User: The target is a CENP-V/GFA domain-containing protein from Tilletia, or possibly one domain of it.

Target sequence: MTARSTPSTSDGAIKPLTGSCFCKSLQYKLHPQSPGDCTLTAYCHCSKCQILNGAPYVWTTHWVERAVTWIDGSTDSNADASVSTPQDKNETLLPNKPDLPRSLQTYNTMPGRKWKIRCRICGTLLGSWNEHKREWTL

Starting minibinder: MSRERRILAEILRLARRILSEEEYNELVQRRPQTAVPPLGTPEQREHHKSYSLVDIYEIAQEAVDNPSLTREKLRSALEDIRDHARAIERLN

Predicted structure:
Amino acid sequence: MTARSTPSTSDGAIKPLTGSCFCKSLQYKLHPQSPGDCTLTAYCHCSKCQILNGAPYVWTTHWVERAVTWIDGSTDSNADASVSTPQDKNETLLPNKPDLPRSLQTYNTMPGRKWKIRCRICGTLLGSWNEHKREWTL
Amino acid sequence: MSRERRILAEILRLARRILSEEEYNELVQRRPQTAVPPLGTPEQREHHKSYSLVDIYEIAQEAVDNPSLTREKLRSALEDIRDHARAIERLN
């Protein structure tokens, strides 16, 4: 995970932060409205996180649904739509999220419950969605 | 019922003895109005343990409620529960 950012608290206001995949084609804006919009900060040592991130643990932050907006950040046309392979057997669209960027790829890790979020072009793993909690993890 | 489903049903029964449905709903419905406790504090560790116990409950509940899960998916659910249990133990 090379493109994460954290919210700034230095002046007592919550300022929007941004993050992106390595190639910048998938970006996010983190814009919490209150400190309670972060629901958990934790080091995750789970087996799936270790495998998917290639790391002994991952520092994670969890956010209410409204606090994260995903953005198509592609600045050129080498994100070739004709090469798109949107459907492997584990990729599913997130429920009720019609406006996600085309560069956003999902991978279902728990049926009906949890998806990993990565850039379709460079493969950077940026986070996850939890349907039951309605939360993003970054 | 397969062995994996029997184990997950037993895990759900045990989780319900630790967390009543009322306690589970309070944990899931409540949104913090203040910042979560800082990393490295006892309060953060307790918060993380509660979050992990809710995950164990939810994973087991999904397995009981969804008869179409394959054996592979049921074993993956058990691995996830094991990881959450390990997180709880580590955080004690």

Advisor: All structures and binding effects discussed here are computed, not measured.

User: Binder D55, in helix 3, forms salt bridges with target R113 and K133. Would D55->K be worth keeping for predicted binding?

Advisor: No, predicted binding declines sharply, and the mutant has no reliable placement on the target. Lysine puts a positive charge beside positive side chains, probably turning attraction into repulsion.

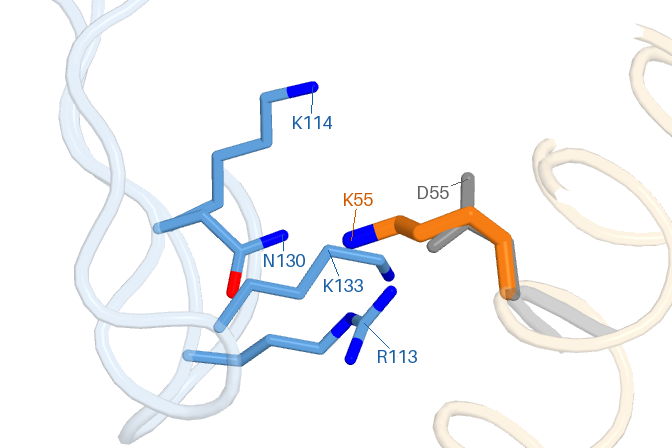
D55->K overlaid on the baseline near target R113 and K133, with the old side chain gray, the new one orange and target residues blue. Throughout, dashed lines are the polar contacts of just the one model drawn; some don't hold up in repeat predictions, and the text doesn't count them.

User: Binder Y51, also in helix 3, rests against target L40, H62 and K133 and hydrogen bonds to H62 and E135. Does Y51->Q/D55->Q strengthen modelled binding?

Advisor: No, modelled binding gets much weaker, with no dependable docking. The glutamines can still hydrogen bond, but lack the ring's broad surface and the aspartate's charge. Either loss could be responsible.

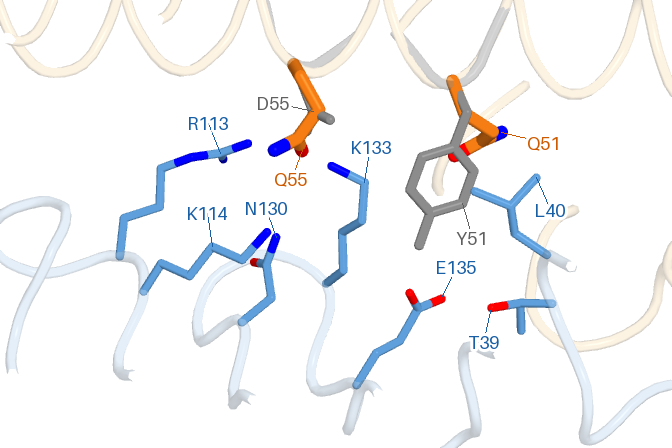
Y51->Q/D55->Q overlaid on the baseline near target L40, R113, K133 and E135.

User: Binder R31, in a loop, makes no lasting target contact, while H48 in helix 3 lies against target L40 and A42. Predicted verdict on R31->P/H48->A?

Advisor: Strongly detrimental, and the predicted complex is uncertain. Alanine may leave a gap against the target strand, and proline may restrict the loop, but this mutant cannot separate the two.

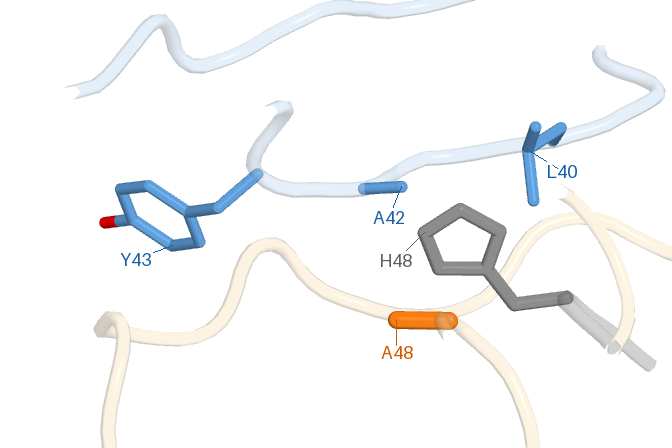
H48->A beside target L40, A42 and Y43.

User: Binder Q33, in that loop, only grazes target G36. Is the Q33->N mutant predicted to bind more poorly than the baseline?

Advisor: No, it is a better binder in the prediction and becomes the baseline. N33 itself just brushes target P35. Nearby, however, binder R30 gains a hydrogen bond to the target's K133 backbone and a salt bridge with E135, while binder R82 loses its hydrogen bond to target S47. The shorter side chain may help indirectly, by letting the loop settle with R30 in reach.

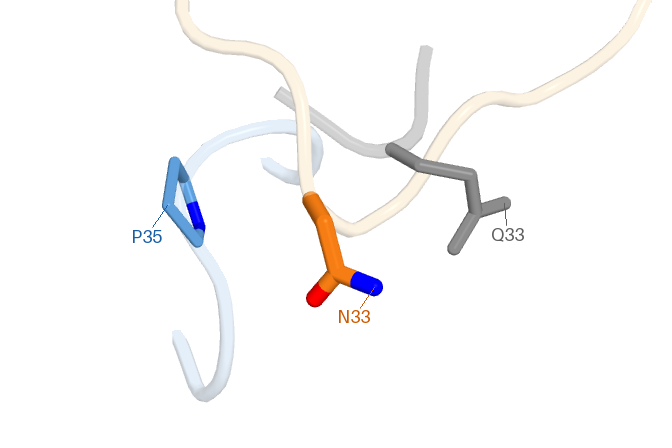
Q33->N beside target P35.

User: Binder R86, in helix 4, has no persistent contact with the target. Describe the change in predicted affinity from R86->D.

Advisor: Predicted affinity falls steeply, and no trustworthy pose emerges. The contacts do not explain this. Aspartate might unsettle the helix, being a weak helix former and sitting one turn from the binder's own negative D83.

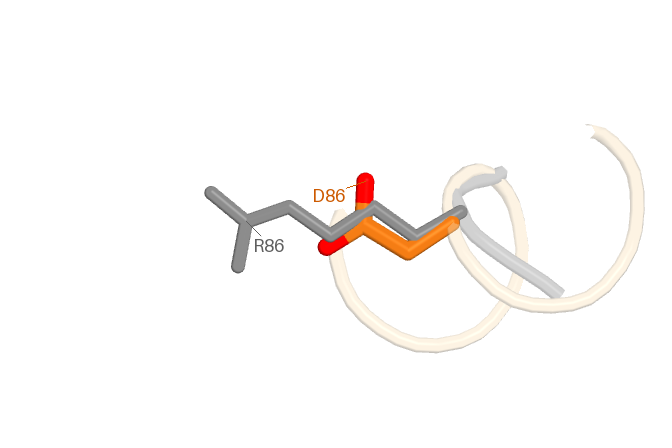
R86->D overlaid on the baseline, with no target residue close enough to draw.

User: Binder loop residue V36 nestles against target C38 and T39. If V36->A were adopted, would predicted binding benefit?

Advisor: No, predicted binding declines. A36 touches target T39 and L40 and forms a backbone hydrogen bond with C38, while binder A35 and Y51 gain contacts with target P35 and T39, respectively. But binder R30 loses its links to target K133 and E135, and binder P32 its hydrogen bond to target S34. Valine's bulk probably holds the loop where those can form.

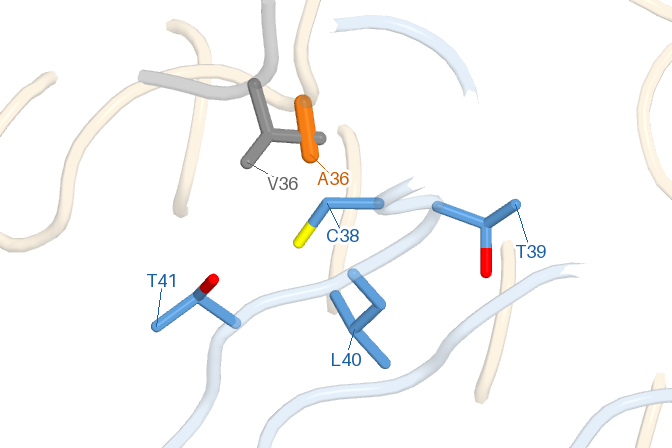
V36->A beside target C38, T39, L40 and T41.

User: Does V36->E, at that same spot against target C38 and T39, strengthen computed binding?

Advisor: No, computed binding gets far weaker. The binder shifts, leaving E36 at the fringe of target H45, and the same R30 and P32 bonds disappear. A long, charged side chain seems ill suited to a site that fits a compact, nonpolar one.

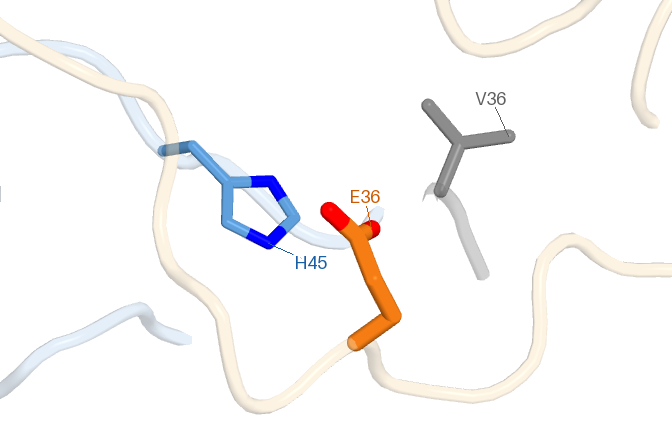
V36->E near target H45, with the baseline binder overlaid on the new pose.

User: What is the predicted verdict on H48->F, at the binder histidine lying against target L40 and A42?

Advisor: Very detrimental, with no convincing bound arrangement predicted. Phenylalanine keeps a ring but is larger and cannot hydrogen bond. Since alanine also appears in a much poorer mutant, this position may need histidine's particular size or polarity.

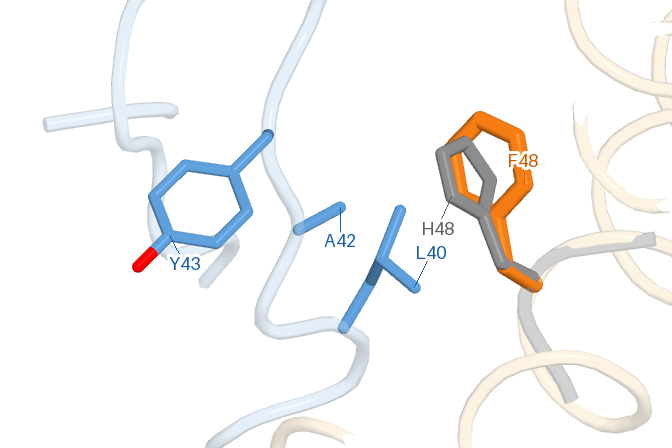
H48->F beside target L40, A42 and Y43.

User: Binder E62, in helix 3, touches and hydrogen bonds to target H132, and K73 in helix 4 leans on target P111. Is E62->M/K73->A expected to be a poorer binder than the baseline?

Advisor: No, it is predicted to be a far better binder, and both substitutions join Q33->N in the baseline. M62 leaves H132 to lie against target M110 and R113, A73 keeps the P111 contact, and binder S76 gains a hydrogen bond to the target's T109 backbone. Methionine plausibly suits this partly greasy patch, while alanine removes a positive charge near a basic surface. Neither can be credited alone.

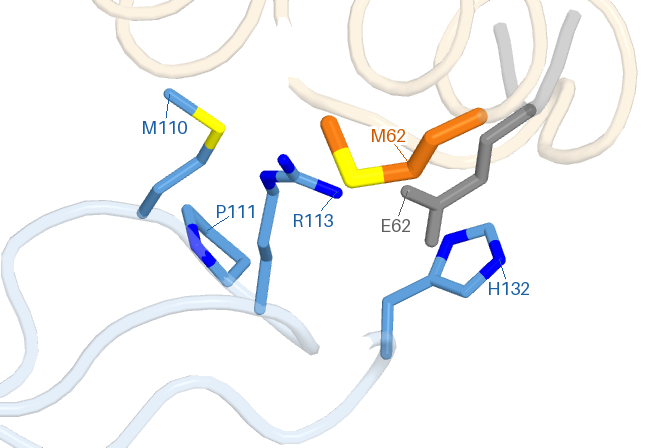
E62->M among target M110, P111, R113 and H132.

User: Binder D80, in helix 4, contacts target K48 and M110 and forms a salt bridge with the lysine. How does predicted affinity change with D80->F?

Advisor: It drops heavily, and the binder's position becomes uncertain. Although a ring could in principle suit M110, it removes K48's charge partner and may be too bulky here.

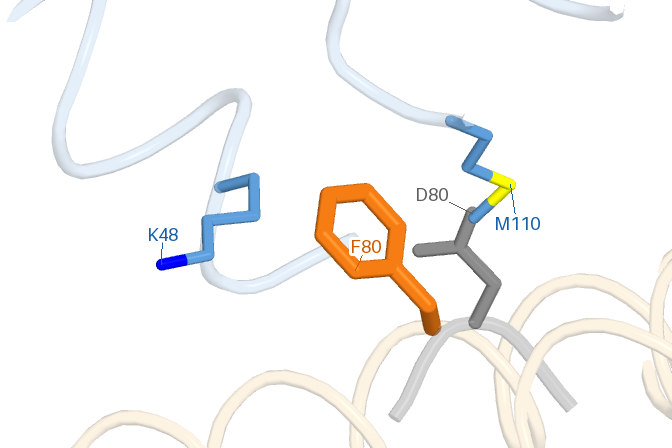
D80->F beside target K48 and M110.

User: Binder loop residue L39 sits against target T41, A42, Y43 and W59, while S76 in helix 4 hydrogen bonds to target K48 and the T109 backbone. Would L39->S/S76->A be worth adopting for predicted binding?

Advisor: No, predicted binding declines greatly, without a credible pose. Serine is too small and polar to replace leucine on an aromatic surface, and alanine lacks the hydroxyl of S76. Either or both could account for the decline.

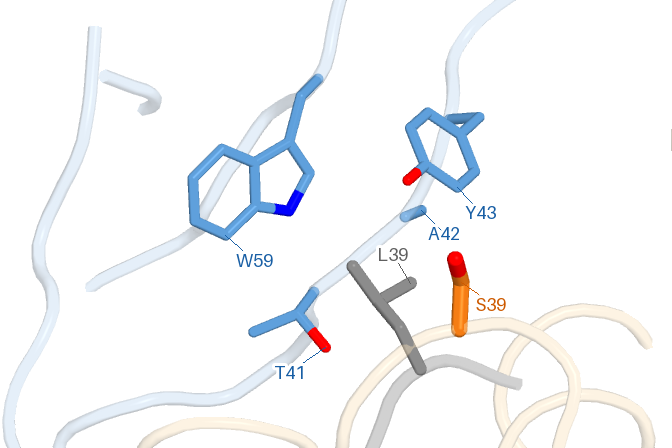
L39->S overlaid on the baseline near target T41, A42, Y43 and W59.

User: Binder A35, in the loop, makes only glancing contact with target P35. Does A35->K strengthen modelled binding?

Advisor: No, modelled binding stays about the same, so the baseline keeps alanine. K35 also just skims P35, suggesting that the added length and charge go into solvent.

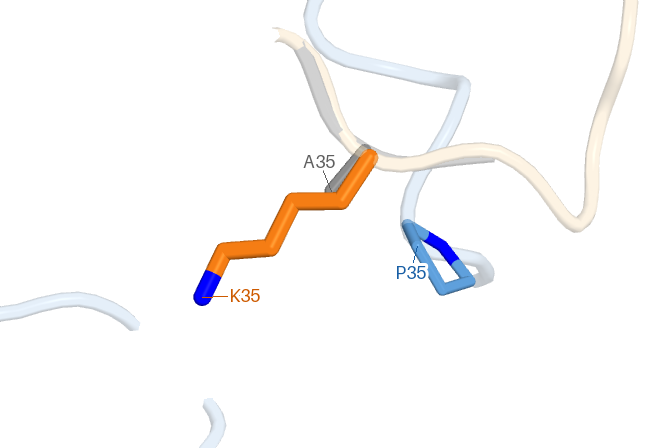
A35->K beside target P35.

User: Binder H47, in helix 3, touches target L40 and hydrogen bonds to the T39 backbone. Binder D83, in helix 4, touches target C46 and hydrogen bonds to the backbone and side chain of S47. Predicted verdict on H47->F/D83->A?

Advisor: Severely detrimental, with no well-defined complex predicted. Neither new side chain can hydrogen bond, so polar anchors in both helices probably go at once. Their separate costs are unknown.

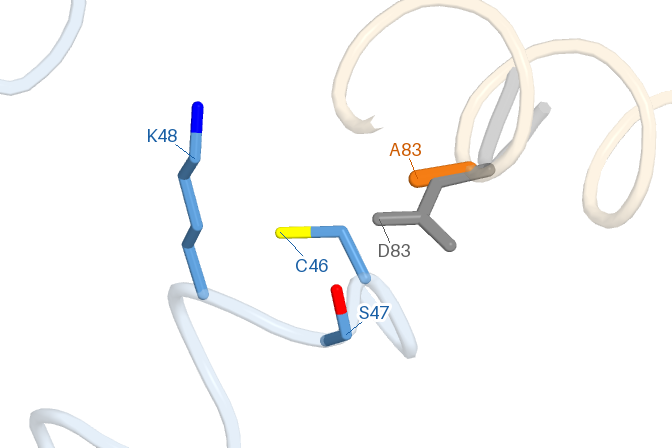
D83->A overlaid on the baseline near target C46, S47 and K48.

User: The backbone of binder loop residue P32 hydrogen bonds to target S34 and the G36 backbone. Is P32->F a poorer binder than the baseline in the prediction?

Advisor: Yes, it is predicted to be far poorer, and finds no reliable pose. Phenylalanine has the same backbone carbonyl, so the likelier problem is shape: proline may hold the loop ready for those bonds, whereas a large ring could crowd the site.

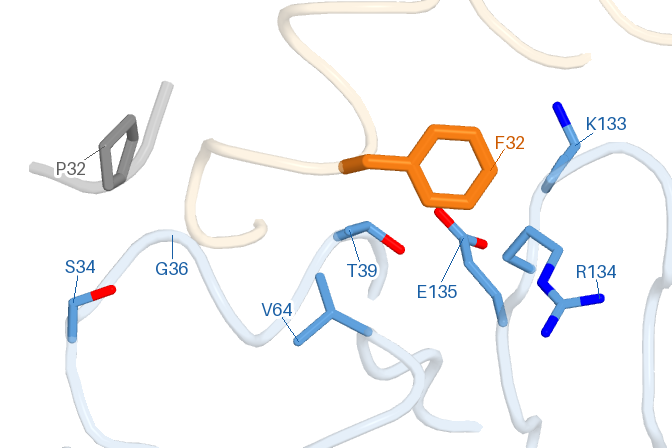
P32->F overlaid on the baseline near target S34, G36, V64 and E135.

User: Binder N33 lightly touches target P35, and V54 in helix 3 lightly touches target K133. Describe the change in predicted affinity from N33->Q/V54->I.

Advisor: Predicted affinity falls. Q33 grazes target P35 and G36, and I54 remains marginal to K133, but binder R30 loses target V64, K133 and E135. This mirrors the earlier gain with asparagine and suggests that position 33 influences R30, although isoleucine may contribute.

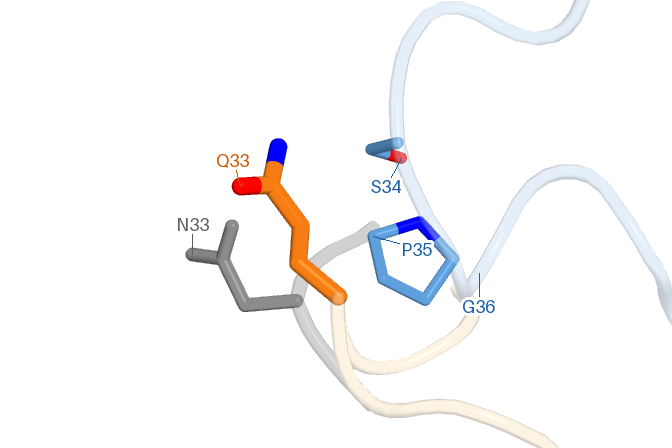
N33->Q beside target S34, P35 and G36.

User: Binder V36 rests on target C38 and T39, and binder S76 bonds to target K48 and T109. If V36->Y/S76->E were adopted, would computed binding improve?

Advisor: No, computed binding declines substantially. Y36 spreads over target C38, T39, L40 and T41 and hydrogen bonds to the T41 backbone, while E76 forms a salt bridge with target K48. Yet the serine's hydrogen bonds vanish, along with all the target contacts of binder R30. The new interactions apparently do not repay those losses, though the blame cannot be divided between the substitutions.

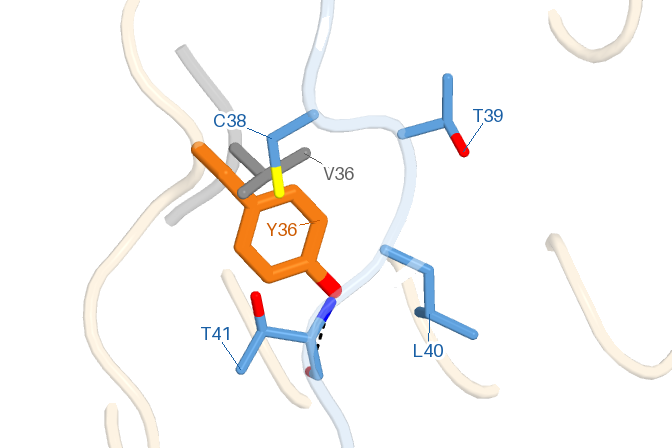
V36->Y beside target C38, T39, L40 and T41.

User: Binder P37, in the loop, has no stable target contact, and A77 in helix 4 only brushes target M110. Does P37->S/A77->E strengthen predicted binding?

Advisor: No, predicted binding gets much weaker and the docking is unreliable. Such sparse contacts explain little. Serine might loosen the loop, or glutamate might sit badly beside nonpolar M110.

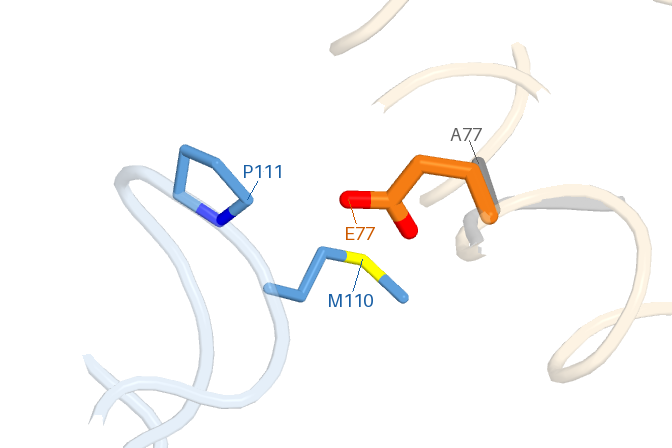
A77->E overlaid on the baseline near target M110 and P111.

User: Binder loop residue R30 lies against target V64, hydrogen bonds to the K133 backbone and forms a salt bridge with E135. Predicted verdict on R30->G?

Advisor: Detrimental to predicted binding. G30 holds no lasting contact, and binder P32, M62 and S76 lose links to target G36, R113 and K48, respectively, although binder E58 gains packing against target K133. This single substitution supports the idea that arginine's reach and charge help secure the loop.

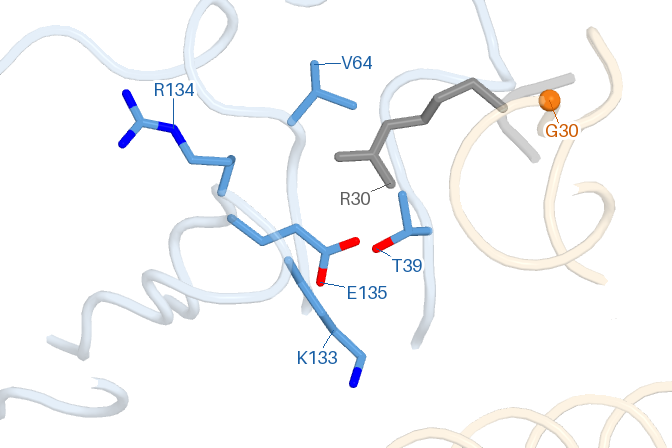
R30->G near target V64, K133 and E135.

User: Is V36->Q, replacing the binder valine against target C38 and T39, predicted to bind more poorly than the baseline?

Advisor: Yes, much more poorly in the prediction. Q36 keeps no regular contact, and binder R30 again lets go of the target. Binder P37 now meets target Y43 and Y57, and binder E58 packs against target K133, evidently without compensating. Since neutral glutamine fares badly like glutamate, charge alone is unlikely to be the issue, and valine's compact, branched shape probably matters.

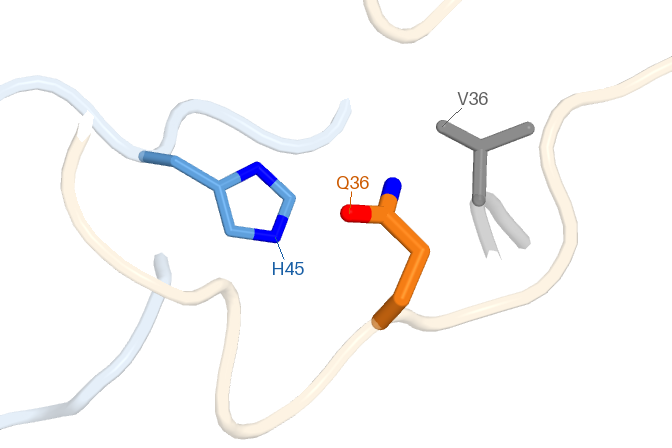
V36->Q near target H45, with the baseline binder overlaid on the new pose.

User: Which design is best overall, and what does this target want from a binder?

Advisor: The best carries Q33->N/E62->M/K73->A and is predicted to bind far better than the start, with a confidently modelled interface.

Final sequence: MSRERRILAEILRLARRILSEEEYNELVQRRPNTAVPPLGTPEQREHHKSYSLVDIYEIAQMAVDNPSLTREALRSALEDIRDHARAIERLN

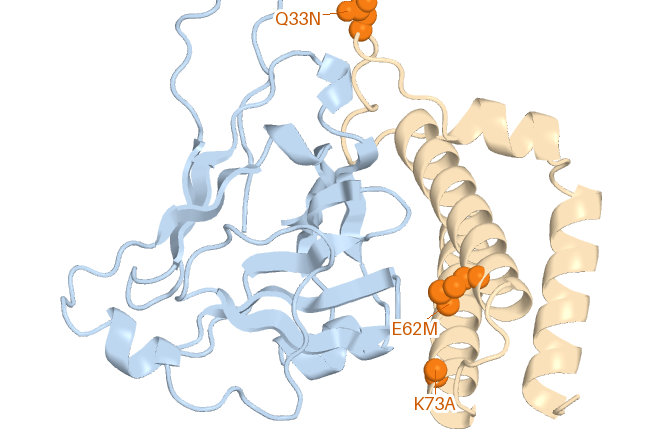
The whole final complex, with the target pale blue, the binder pale orange and side chains that differ from the start as orange spheres.

In the binder's loop, the predictions favor R30 reaching target E135, rigid P32, short N33 and compact V36 against target C38 and T39. Leucine at binder position 39 covers target Y43 and W59, while position 35 tolerates alanine or lysine.

Along the helices, they favor acidic side chains facing the target's positive charges: D55 and E58 toward R113 and K133, and D80 toward K48. Binder H47, H48 and Y51 supply rings against target L40, and nonpolar I59, M62 and A73 cover the patch around target M110 and P111. Binder S76 and D83 hydrogen bond to target K48 and S47, respectively. Support for H47, L39, Y51, S76, D83, M62 and A73 comes from paired substitutions, and E58 and I59 are never varied.

The predictions argue against a positive charge at binder position 55, phenylalanine at 32, 48 or 80, and smaller or longer side chains at 36. They also disfavor aspartate at 86, despite the lack of steady contact there, and new contacts gained at the expense of the loop's existing hold on the target.